The target is uroporphyrinogen-III synthase from the Rhizobium/Agrobacterium group.

Target sequence: MRVLVTRPERAAARTLERLRALGHDPVAFPVTAAEQHPQPVREALEKPHSAILVTSAEAVRVLRSLDDTVSRHLGETVFAVGEATATALRETGFSDVRIAEGTGASMIRLFGEEFTHLAATSPLLYLAGYPRSPALEAGLADLGAAANVVEAYRMHPIPLASEAVEAALRHPPADAVLFYSRETARQFFKVTTGDALGALLGVPLLCLSANVSEAIPDNLHSNIRVAAGPDEESLLALL

Starting nanobody, numbered sequentially along the chain rather than by an antibody scheme: QVQLQESGGGLVQAGGSLRLSCAASGNSYDLYFMGWYRQAPGKEREFVAAIFLLGSTLYADSVKGRFTISRDNAKNTVYLQMNSLKPEDTAVYYCASVTTPYWGQGTQVTVSS

Predicted structure:
Amino acid sequence: MRVLVTRPERAAARTLERLRALGHDPVAFPVTAAEQHPQPVREALEKPHSAILVTSAEAVRVLRSLDDTVSRHLGETVFAVGEATATALRETGFSDVRIAEGTGASMIRLFGEEFTHLAATSPLLYLAGYPRSPALEAGLADLGAAANVVEAYRMHPIPLASEAVEAALRHPPADAVLFYSRETARQFFKVTTGDALGALLGVPLLCLSANVSEAIPDNLHSNIRVAAGPDEESLLALL
Amino acid sequence: QVQLQESGGGLVQAGGSLRLSCAASGNSYDLYFMGWYRQAPGKEREFVAAIFLLGSTLYADSVKGRFTISRDNAKNTVYLQMNSLKPEDTAVYYCASVTTPYWGQGTQVTVSS
């Protein structure tokens, strides 16, 4: 099937590999892009900090871009929100990586006592994205654990021209569109207007969850298919 | 601030080849999604090809298999290799940043029969 993948370009690349292995013909059409902020991260690393907190592989890519600066910090303790982030940190060369269960709340639950202890000597360094869940910052504040929060990257909507959206949907015609998040779906439909919206008539709109499907315009609700579970395997099974 | 400068246009016989270049300046966000559009006399501007920062590509059906878009991120340059040119390909070709809609001045491509 011709499958449009709206994930950020790096995440889309992995999804494209899986879809091709299943015999589909996917195309990446990212609707958001990361703006990296390496200089604020470099400056923060040069200040005293007791440990580093990282909630996304995108922040790890920013760290990796700092080359010589980051090499001086590879022995420091770094707390990763989950497995993907931890893998990226180990590949960068960090030797002391602590792994949570996928959320900022889980970082607080699992490491809160350690955060309080570490912050007593120097502030924690939180390499954050925008937008982000407030859970980690709120949890650190509740613990009285001082943190320097640095915006390592910011996600921006891509202001795609309707002609580009039409090209992605019509040339050749899309057989399905995948949506992994409500925010991505909202952005896709912001740029899909007029004739481009007409290209979606009769096209299945595959949503990772019911929450994602809330972003689909009312006139396309009959096209919605929701995955049995909120995971990529369940989403791709809808094809 | 984005600046785009096209080059490589000219006159070519049908069946021939040209390579267009677009030298760009701007940050990676502004140059994330780059493309080529064309406008023939008396016609609307039309999409030709586009390329994302990490190399994902899109092509119009009319050029698929004949044109190849590529980019060199170290030089902030986008290329359009145009092979098997037809008189129908005659147009002014524009480089564009789609992420932040900036347009170049255009370069003329003329394909004689």
């Amino acid at each position: 099937m011709r499958v449009l993948v709206t994930r950020p370009e790096r995440a889309a690349a992995r999804t494209l590999e899986r879809l091709r292995a299943l015999g589909h013909d996917p195309v990446a059409f990212p609707v958001t892009a990361a703006e990296q902020h390496p200089q604020p991260v470099r400056e923060a690393l040069e200040k005293p900090h007791s440990a580093i907190l990282v909630t996304s592989a995108e922040a790890v890519r920013v760290l990796r871009s700092l080359d010589d600066t980051v090499s001086r910090h590879l022995g420091e303790t770094v707390f990763a929100v989950g497995e993907a982030t931890a893998t990226a940190l180990r590949e960068t060369g960090f030797s002391d990586v602590r792994i949570a269960e996928g959320t900022g709340a889980s970082m607080i639950r699992l490491f809160g006592e350690e955060f309080t202890h570490l912050a007593a000597t120097s502030p924690l360094l939180y390499l954050a994205g925008y937008p982000r869940s407030p859970a980690l910052e709120a949890g650190l504040a509740d613990l009285g654990a001082a943190a320097n929060v640095v915006e390592a990257y910011r996600m921006h909507p891509i202001p795609l021209a309707s002609e580009a959206v039409e090209a992605a949907l019509r040339h050749p015609p899309a057989d399905a569109v995948l949506f992994y998040s409500r925010e991505t779906a909202r952005q896709f439909f912001k740029v899909t207007t007029g004739d481009a919206l007409g290209a979606l008539l009769g096209v299945p709109l595959l949503c990772l969850s019911a929450n994602v499907s809330e972003a689909i315009p009312d006139n396309l609700h009959s096209n919605i298919r929701v995955a049995a579970g909120p995971d990529e395997e369940s989403l791709l099974a809808l094809l | 601030q984005v600046q785009l400068q096209e080059s490589g246009g000219g006159l070519v016989q049908a069946g021939g080849s040209l390579r267009l270049s677009c030298a760009a300046s701007g940050n990676s966000y502004d140059l994330y999604f780059m493309g080529w559009y064309r406008q023939a006399p008396g016609k609307e501007r039309e999409f030709v090809a586009a390329i994302f920062l990490l190399g994902s590509t899109l092509y119009a059906d009319s050029v698929k298999g004949r044109f190849t878009i590529s980019r060199d991120n170290a030089k902030n340059t986008v290329y359009l290799q145009m092979n098997s040119l037809k008189p129908e390909d005659t147009a002014v070709y524009y480089c564009a940043s789609v992420t932040t809609p900036y347009w170049g001045q255009g370069t003329q491509v003329t394909v004689s029969s």

All structures and binding effects here are computed, not measured.

Problem: Tell me whether Y29→F is predicted to leave the binder binding better or worse than its parent, the starting design.

Solution: Better, by prediction. In CDR1, the binder's Y29 packs against target H156 and hydrogen-bonds to the backbone of target P157. Phenylalanine lacks the hydroxyl and loses that bond, but it keeps H156 and also reaches target A33. The ring seems to matter more than the polar tip, perhaps because it settles more freely without it. The change is kept, and this design becomes the parent.

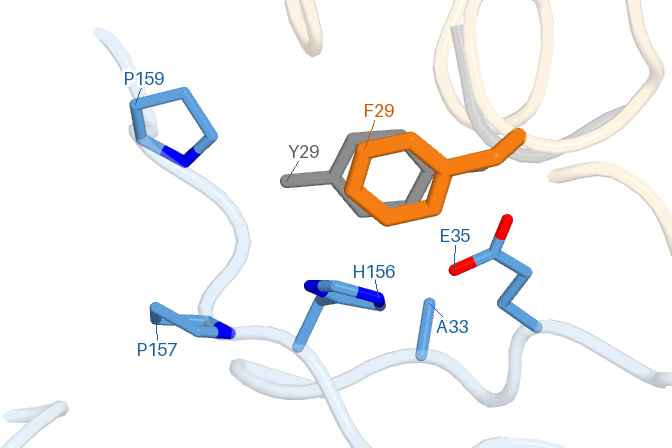
Y29→F, with the old side chain in gray, the new one in orange and target residues, including A33, H156 and P157, in blue. Dashes in these pictures mark polar contacts in a single prediction; only those that persist from model to model count as bonds in the text.

Problem: Would the Y59→H variant be expected to bind less well than the parent?

Solution: No, comparable binding is predicted. The binder's Y59, in CDR2, only grazes target A167, and histidine does the same. Nearby, binder L58 loses its contact with target A168 at no evident cost. A side chain this peripheral probably has little to gain or lose from a smaller, more polar ring. The parent stays.

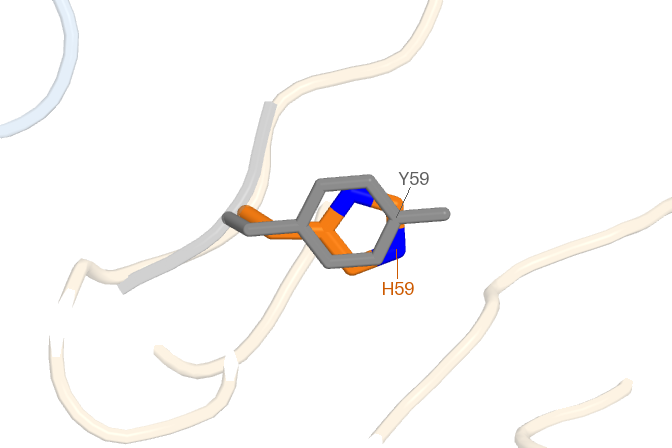
Y59→H, with no target residue near enough to be drawn.

Problem: Can you tell me whether F52→L improves or worsens predicted binding?

Solution: Neither; the prediction looks neutral. The binder's F52, in CDR2, lies against target E9, P30 and L160, and the smaller leucine keeps E9 and P30 but lets go of L160. Binder Y32 gains packing on target E9, and binder F33 on target F29 and P30, while binder L58 and D61 part from target F29 and H171, respectively. These gains and losses may roughly cancel. The change is not kept.

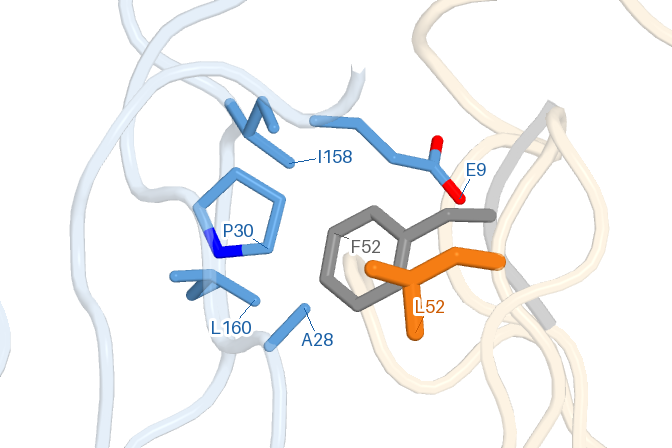
F52→L, shown with target E9, P30 and L160.

Problem: After L58→F, is the binder expected to bind more or less avidly?

Solution: Less avidly, the computation suggests. In the parent, L58 of CDR2 rests on target F29 and A168, a nonpolar patch formed by a loop and a helix. The variant cannot be placed reliably on the target, so its contacts are unknown. One plausible reading is that the patch accommodates a branched aliphatic side chain but not a larger, rigid ring. The binder keeps L58.

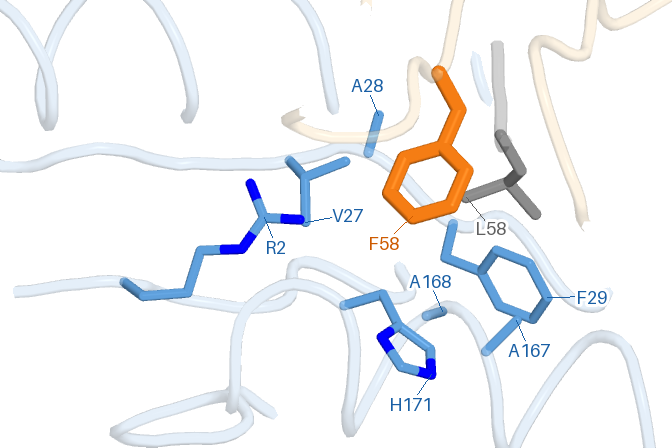
L58→F, with target residues including V27, F29, A167 and A168.

Problem: Good or bad for predicted binding: F52→M?

Solution: Bad, as modelled. The parent's F52 packs on target E9, P30 and L160, whereas methionine gives no dependable bound structure. Since leucine is tolerated here, loss of the ring cannot be the whole explanation. Methionine is also hydrophobic, but it is unbranched and flexible, and may offer a less definite shape to pack against. The parent stands.

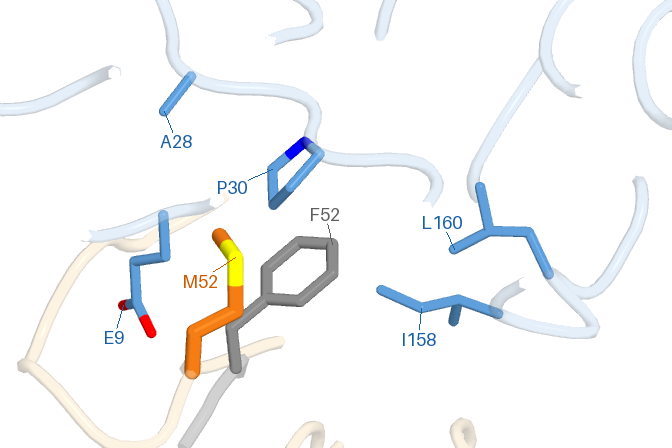
F52→M, shown with target E9, A28, P30 and L160.

Problem: Tell me whether F33→E/L54→F is predicted to bind better or worse than the parent.

Solution: Much worse, the prediction says. The binder's F33, in CDR1, covers target I158, L160 and A164. Its L54, in CDR2, packs on target E9 and R10 and hydrogen-bonds to E9 through its backbone. With both replaced, the binding mode becomes uncertain. Putting a charged glutamate against a hydrophobic patch is likely to be costly, but this trial cannot separate that from the effect of phenylalanine at 54. Both changes are dropped.

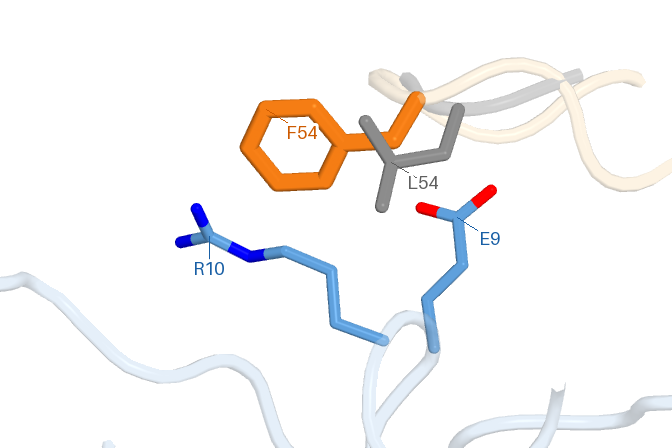
The L54→F change, shown with target E9 and R10.

Problem: Would the L53→F variant be expected to bind less well than the parent?

Solution: No; better binding is predicted. The binder's L53, in CDR2, makes only glancing contact with target E9, and so does the phenylalanine. The contacts therefore do not explain the gain. The ring might steady the loop that faces E9, though that is conjecture. F53 joins F29 in the new parent.

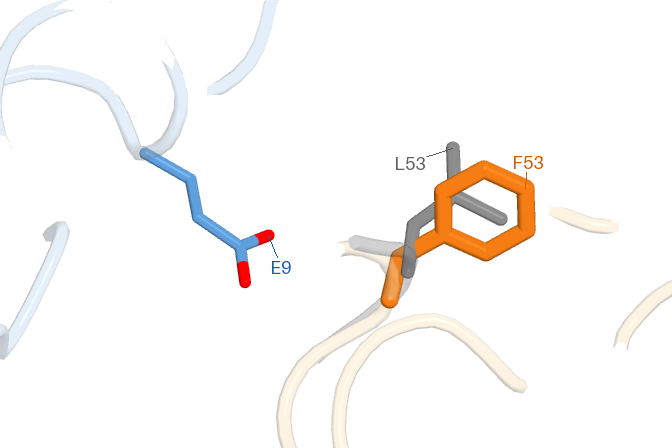
L53→F, shown with target E9.

Problem: Can you tell me whether F29→W/L54→S improves or worsens predicted binding?

Solution: It worsens the prediction greatly. In the current parent, binder F29 packs on target P159, while binder L54 packs on target E9 and R10 and makes its backbone hydrogen bond to E9. The variant has no trustworthy placement on the target. Tryptophan may be too bulky at 29, or serine too small to cover the aliphatic stems of E9 and R10. Either or both could be responsible, and neither is kept.

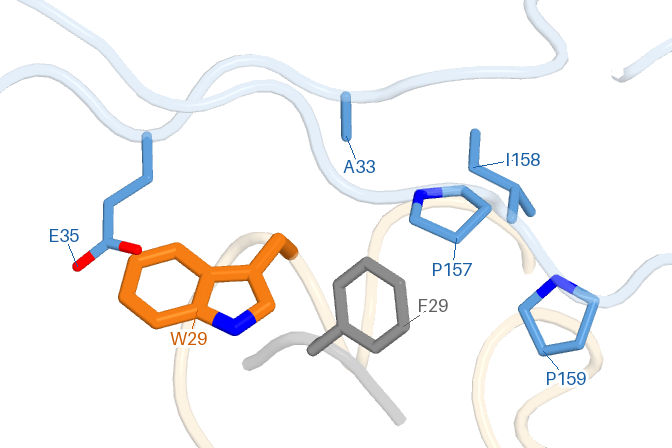
The F29→W change, with target residues including A33, I158 and P159.

Problem: After S28→I, is the binder expected to bind more or less avidly?

Solution: Apparently neither; computed binding looks unchanged. Binder position 28 lies in CDR1, but neither serine nor isoleucine holds a consistent contact with the target. Added hydrophobic surface presumably earns nothing when there is no partner to bury it against. S28 remains.

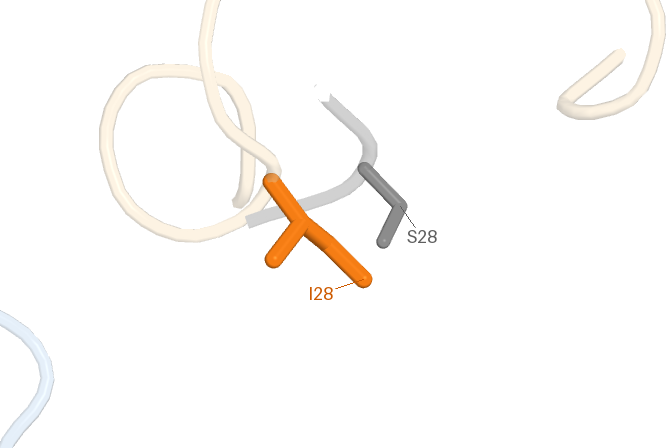
S28→I, with no target residue close enough to appear.

Problem: Good or bad for predicted binding: V98→L?

Solution: Good, as modelled. The binder's V98, in CDR3, just brushes target P159, A161 and A164. With leucine there, the backbone at 98 forms a hydrogen bond with the backbone of target A161. A leucine side chain cannot make such a bond itself, so the effect is probably indirect: its longer reach, or the loss of valine's branch next to the main chain, may let CDR3 sit better against this target loop. L98 is carried forward.

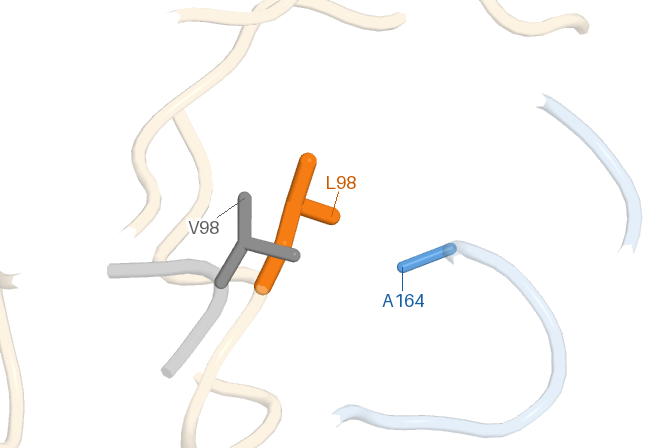
V98→L, shown with target A164.

Problem: Tell me whether F52→W/L54→Y is predicted to bind better or worse than the parent.

Solution: Better, according to the prediction. The binder's W52 retains the packing that F52 has on target E9, F29 and P30, extends it to target L160, and hydrogen-bonds to the backbone of target A28. Tryptophan suits this spot chemically, since its broad ring system carries an NH donor that phenylalanine lacks. Binder Y54 does what L54 does, packing on target E9 and R10 with a backbone bond to E9.

Elsewhere, the backbone of binder F53 gains a hydrogen bond to target E9, binder Y32 loses its own, and binder F33 parts from target F29. The new contacts of W52 are suggestive, but neither change is tested alone, so the credit belongs to the pair. Both enter the parent.

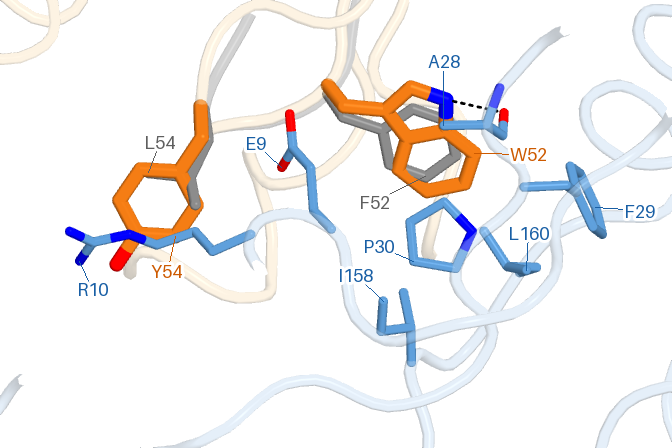
F52→W/L54→Y, with target residues including E9, R10, A28, F29, P30 and L160.

Problem: Would the F33→I variant be expected to bind less well than the parent?

Solution: Yes, much weaker binding is predicted. The binder's F33 spans target L160 and A164, while isoleucine contacts I158 and L160 and no longer reaches A164. Binder W52 loses its packing on target L160, and its hydrogen bond moves from the backbone of target A28 to that of P30. Binder F29 also comes away from target A33.

New contacts, a hydrogen bond from binder Y32 to target E9 and packing of binder Y37 on target E163, do not compensate. Hydrophobicity alone seems insufficient at 33, where the flat ring may both fill the patch and support W52. This also fits the earlier result with F33→E/L54→F. The binder keeps F33.

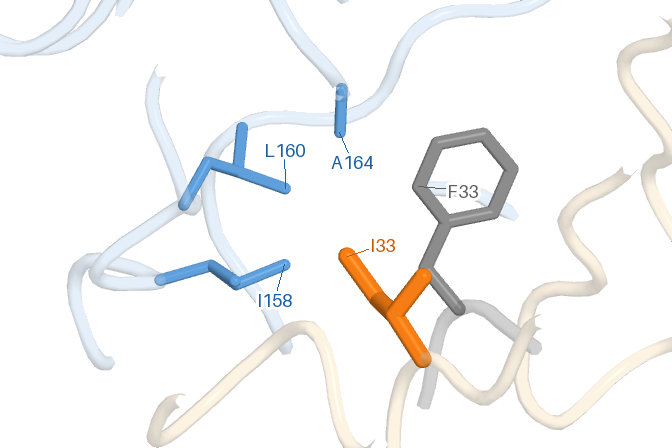
F33→I, shown with target I158, L160 and A164.

Problem: Can you tell me whether L31→E improves or worsens predicted binding?

Solution: It worsens it, by a wide computed margin. Neither leucine nor glutamate at this CDR1 position has a stable contact with the target, and the only contact lost is that of binder T99 with target P159. That hardly explains so large a drop. The leucine may help hold the binder's loops in shape, or the new negative charge may be unwelcome near an acidic part of the target. L31 stays.

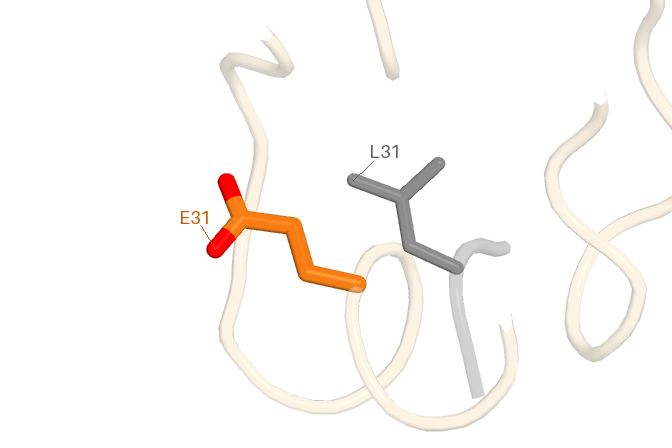
L31→E, with no target residue within drawing range.

Problem: After Y59→H, now made in the current parent, is the binder expected to bind more or less avidly?

Solution: Apparently neither; predicted binding is about the same. The binder's Y59 now skims target H171, and histidine skims both R2 and H171. Binder F29 picks up packing on target P159, without a clear benefit. The same result in a different parent supports the view that CDR2 position 59 is at the fringe of the interface. The change is set aside.

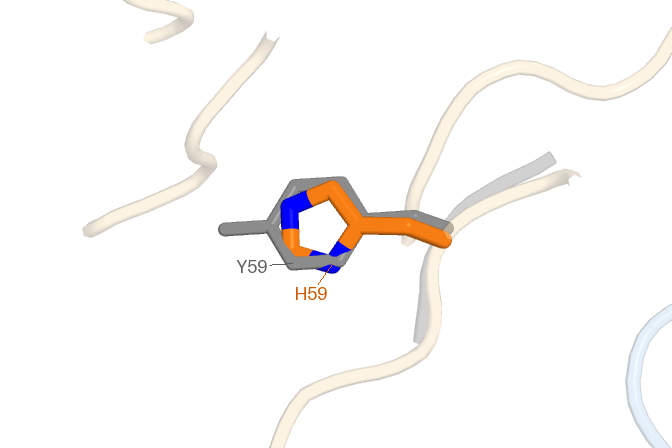
Y59→H in the current parent, with no target residue near enough to be shown.

Problem: Good or bad for predicted binding: Y32→V?

Solution: Very bad, as modelled. The binder's Y32, in CDR1, packs against target A33 and I158, whereas the short valine only grazes I158. Binder F29 also loses target A33, and binder T99 loses target P159. The tyrosine ring probably bridges a gap that valine cannot fill, helping to seat both CDR1 and CDR3. Y32 is retained.

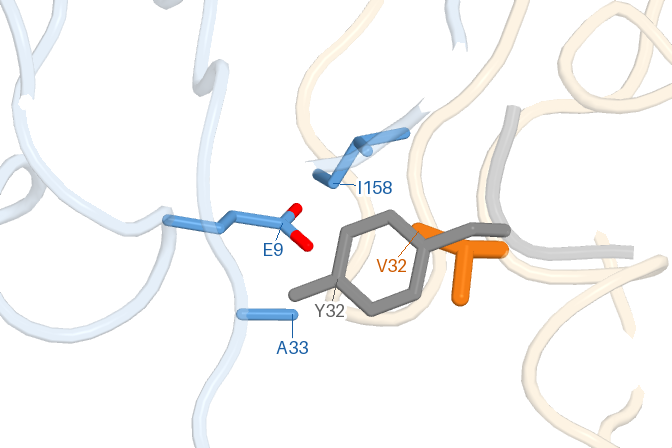
Y32→V, shown with target E9, A33 and I158.

The best design overall carries Y29→F/F52→W/L53→F/L54→Y/V98→L. It is predicted to bind far better than the starting nanobody, and its interface is modelled with confidence.

Final sequence: QVQLQESGGGLVQAGGSLRLSCAASGNSFDLYFMGWYRQAPGKEREFVAAIWFYGSTLYADSVKGRFTISRDNAKNTVYLQMNSLKPEDTAVYYCASLTTPYWGQGTQVTVSS

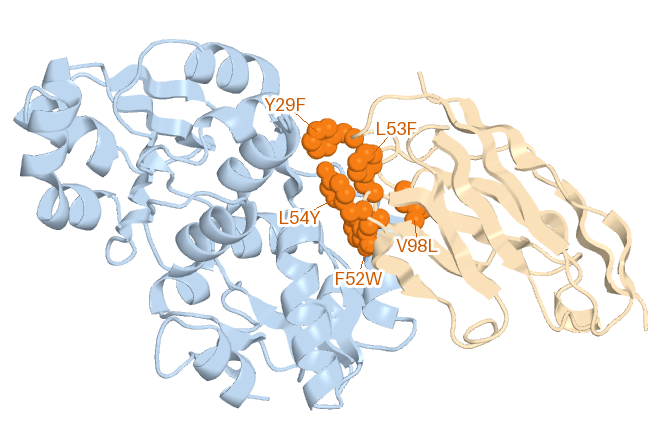
The whole final complex, with the target in pale blue, the binder in pale orange and the side chains that differ from the start as orange spheres.

For this target, the predictions favor aromatic rings in CDR1 against a largely nonpolar surface. Binder F29 lies on target A33 and H156, binder Y32 on target A33 and I158, and binder F33 on target L160 and A164. Phenylalanine is preferred to tyrosine at 29, and smaller aliphatic side chains fare very poorly at 32 and 33.

In CDR2, they favor phenylalanine at 53 and the pairing of W52 with Y54. Binder W52 covers target E9, F29, P30 and L160 and bonds to the A28 backbone, while binder Y54 packs on target E9 and R10. Target E9 is the polar anchor, held by the binder's backbone from 53 to 56 and by the side chain of S56. Leucine suits binder position 58, now against target V27 and A167, and position 98 in CDR3, which bonds backbone to backbone with target A161 and packs on A164. Binder F47, T99 and P101 add packing on target A167, P159 and A161, respectively, and binder K64 forms a salt bridge with target D25 while lying near the like-charged R2, though none of these positions is varied here.

The predictions argue against methionine at binder position 52, phenylalanine at 58, glutamate at 31, and the pairs F33→E/L54→F and F29→W/L54→S. The changes tried at 28 and 59 make little computed difference, but L31 and F53 show that a residue can matter with little or no direct contact.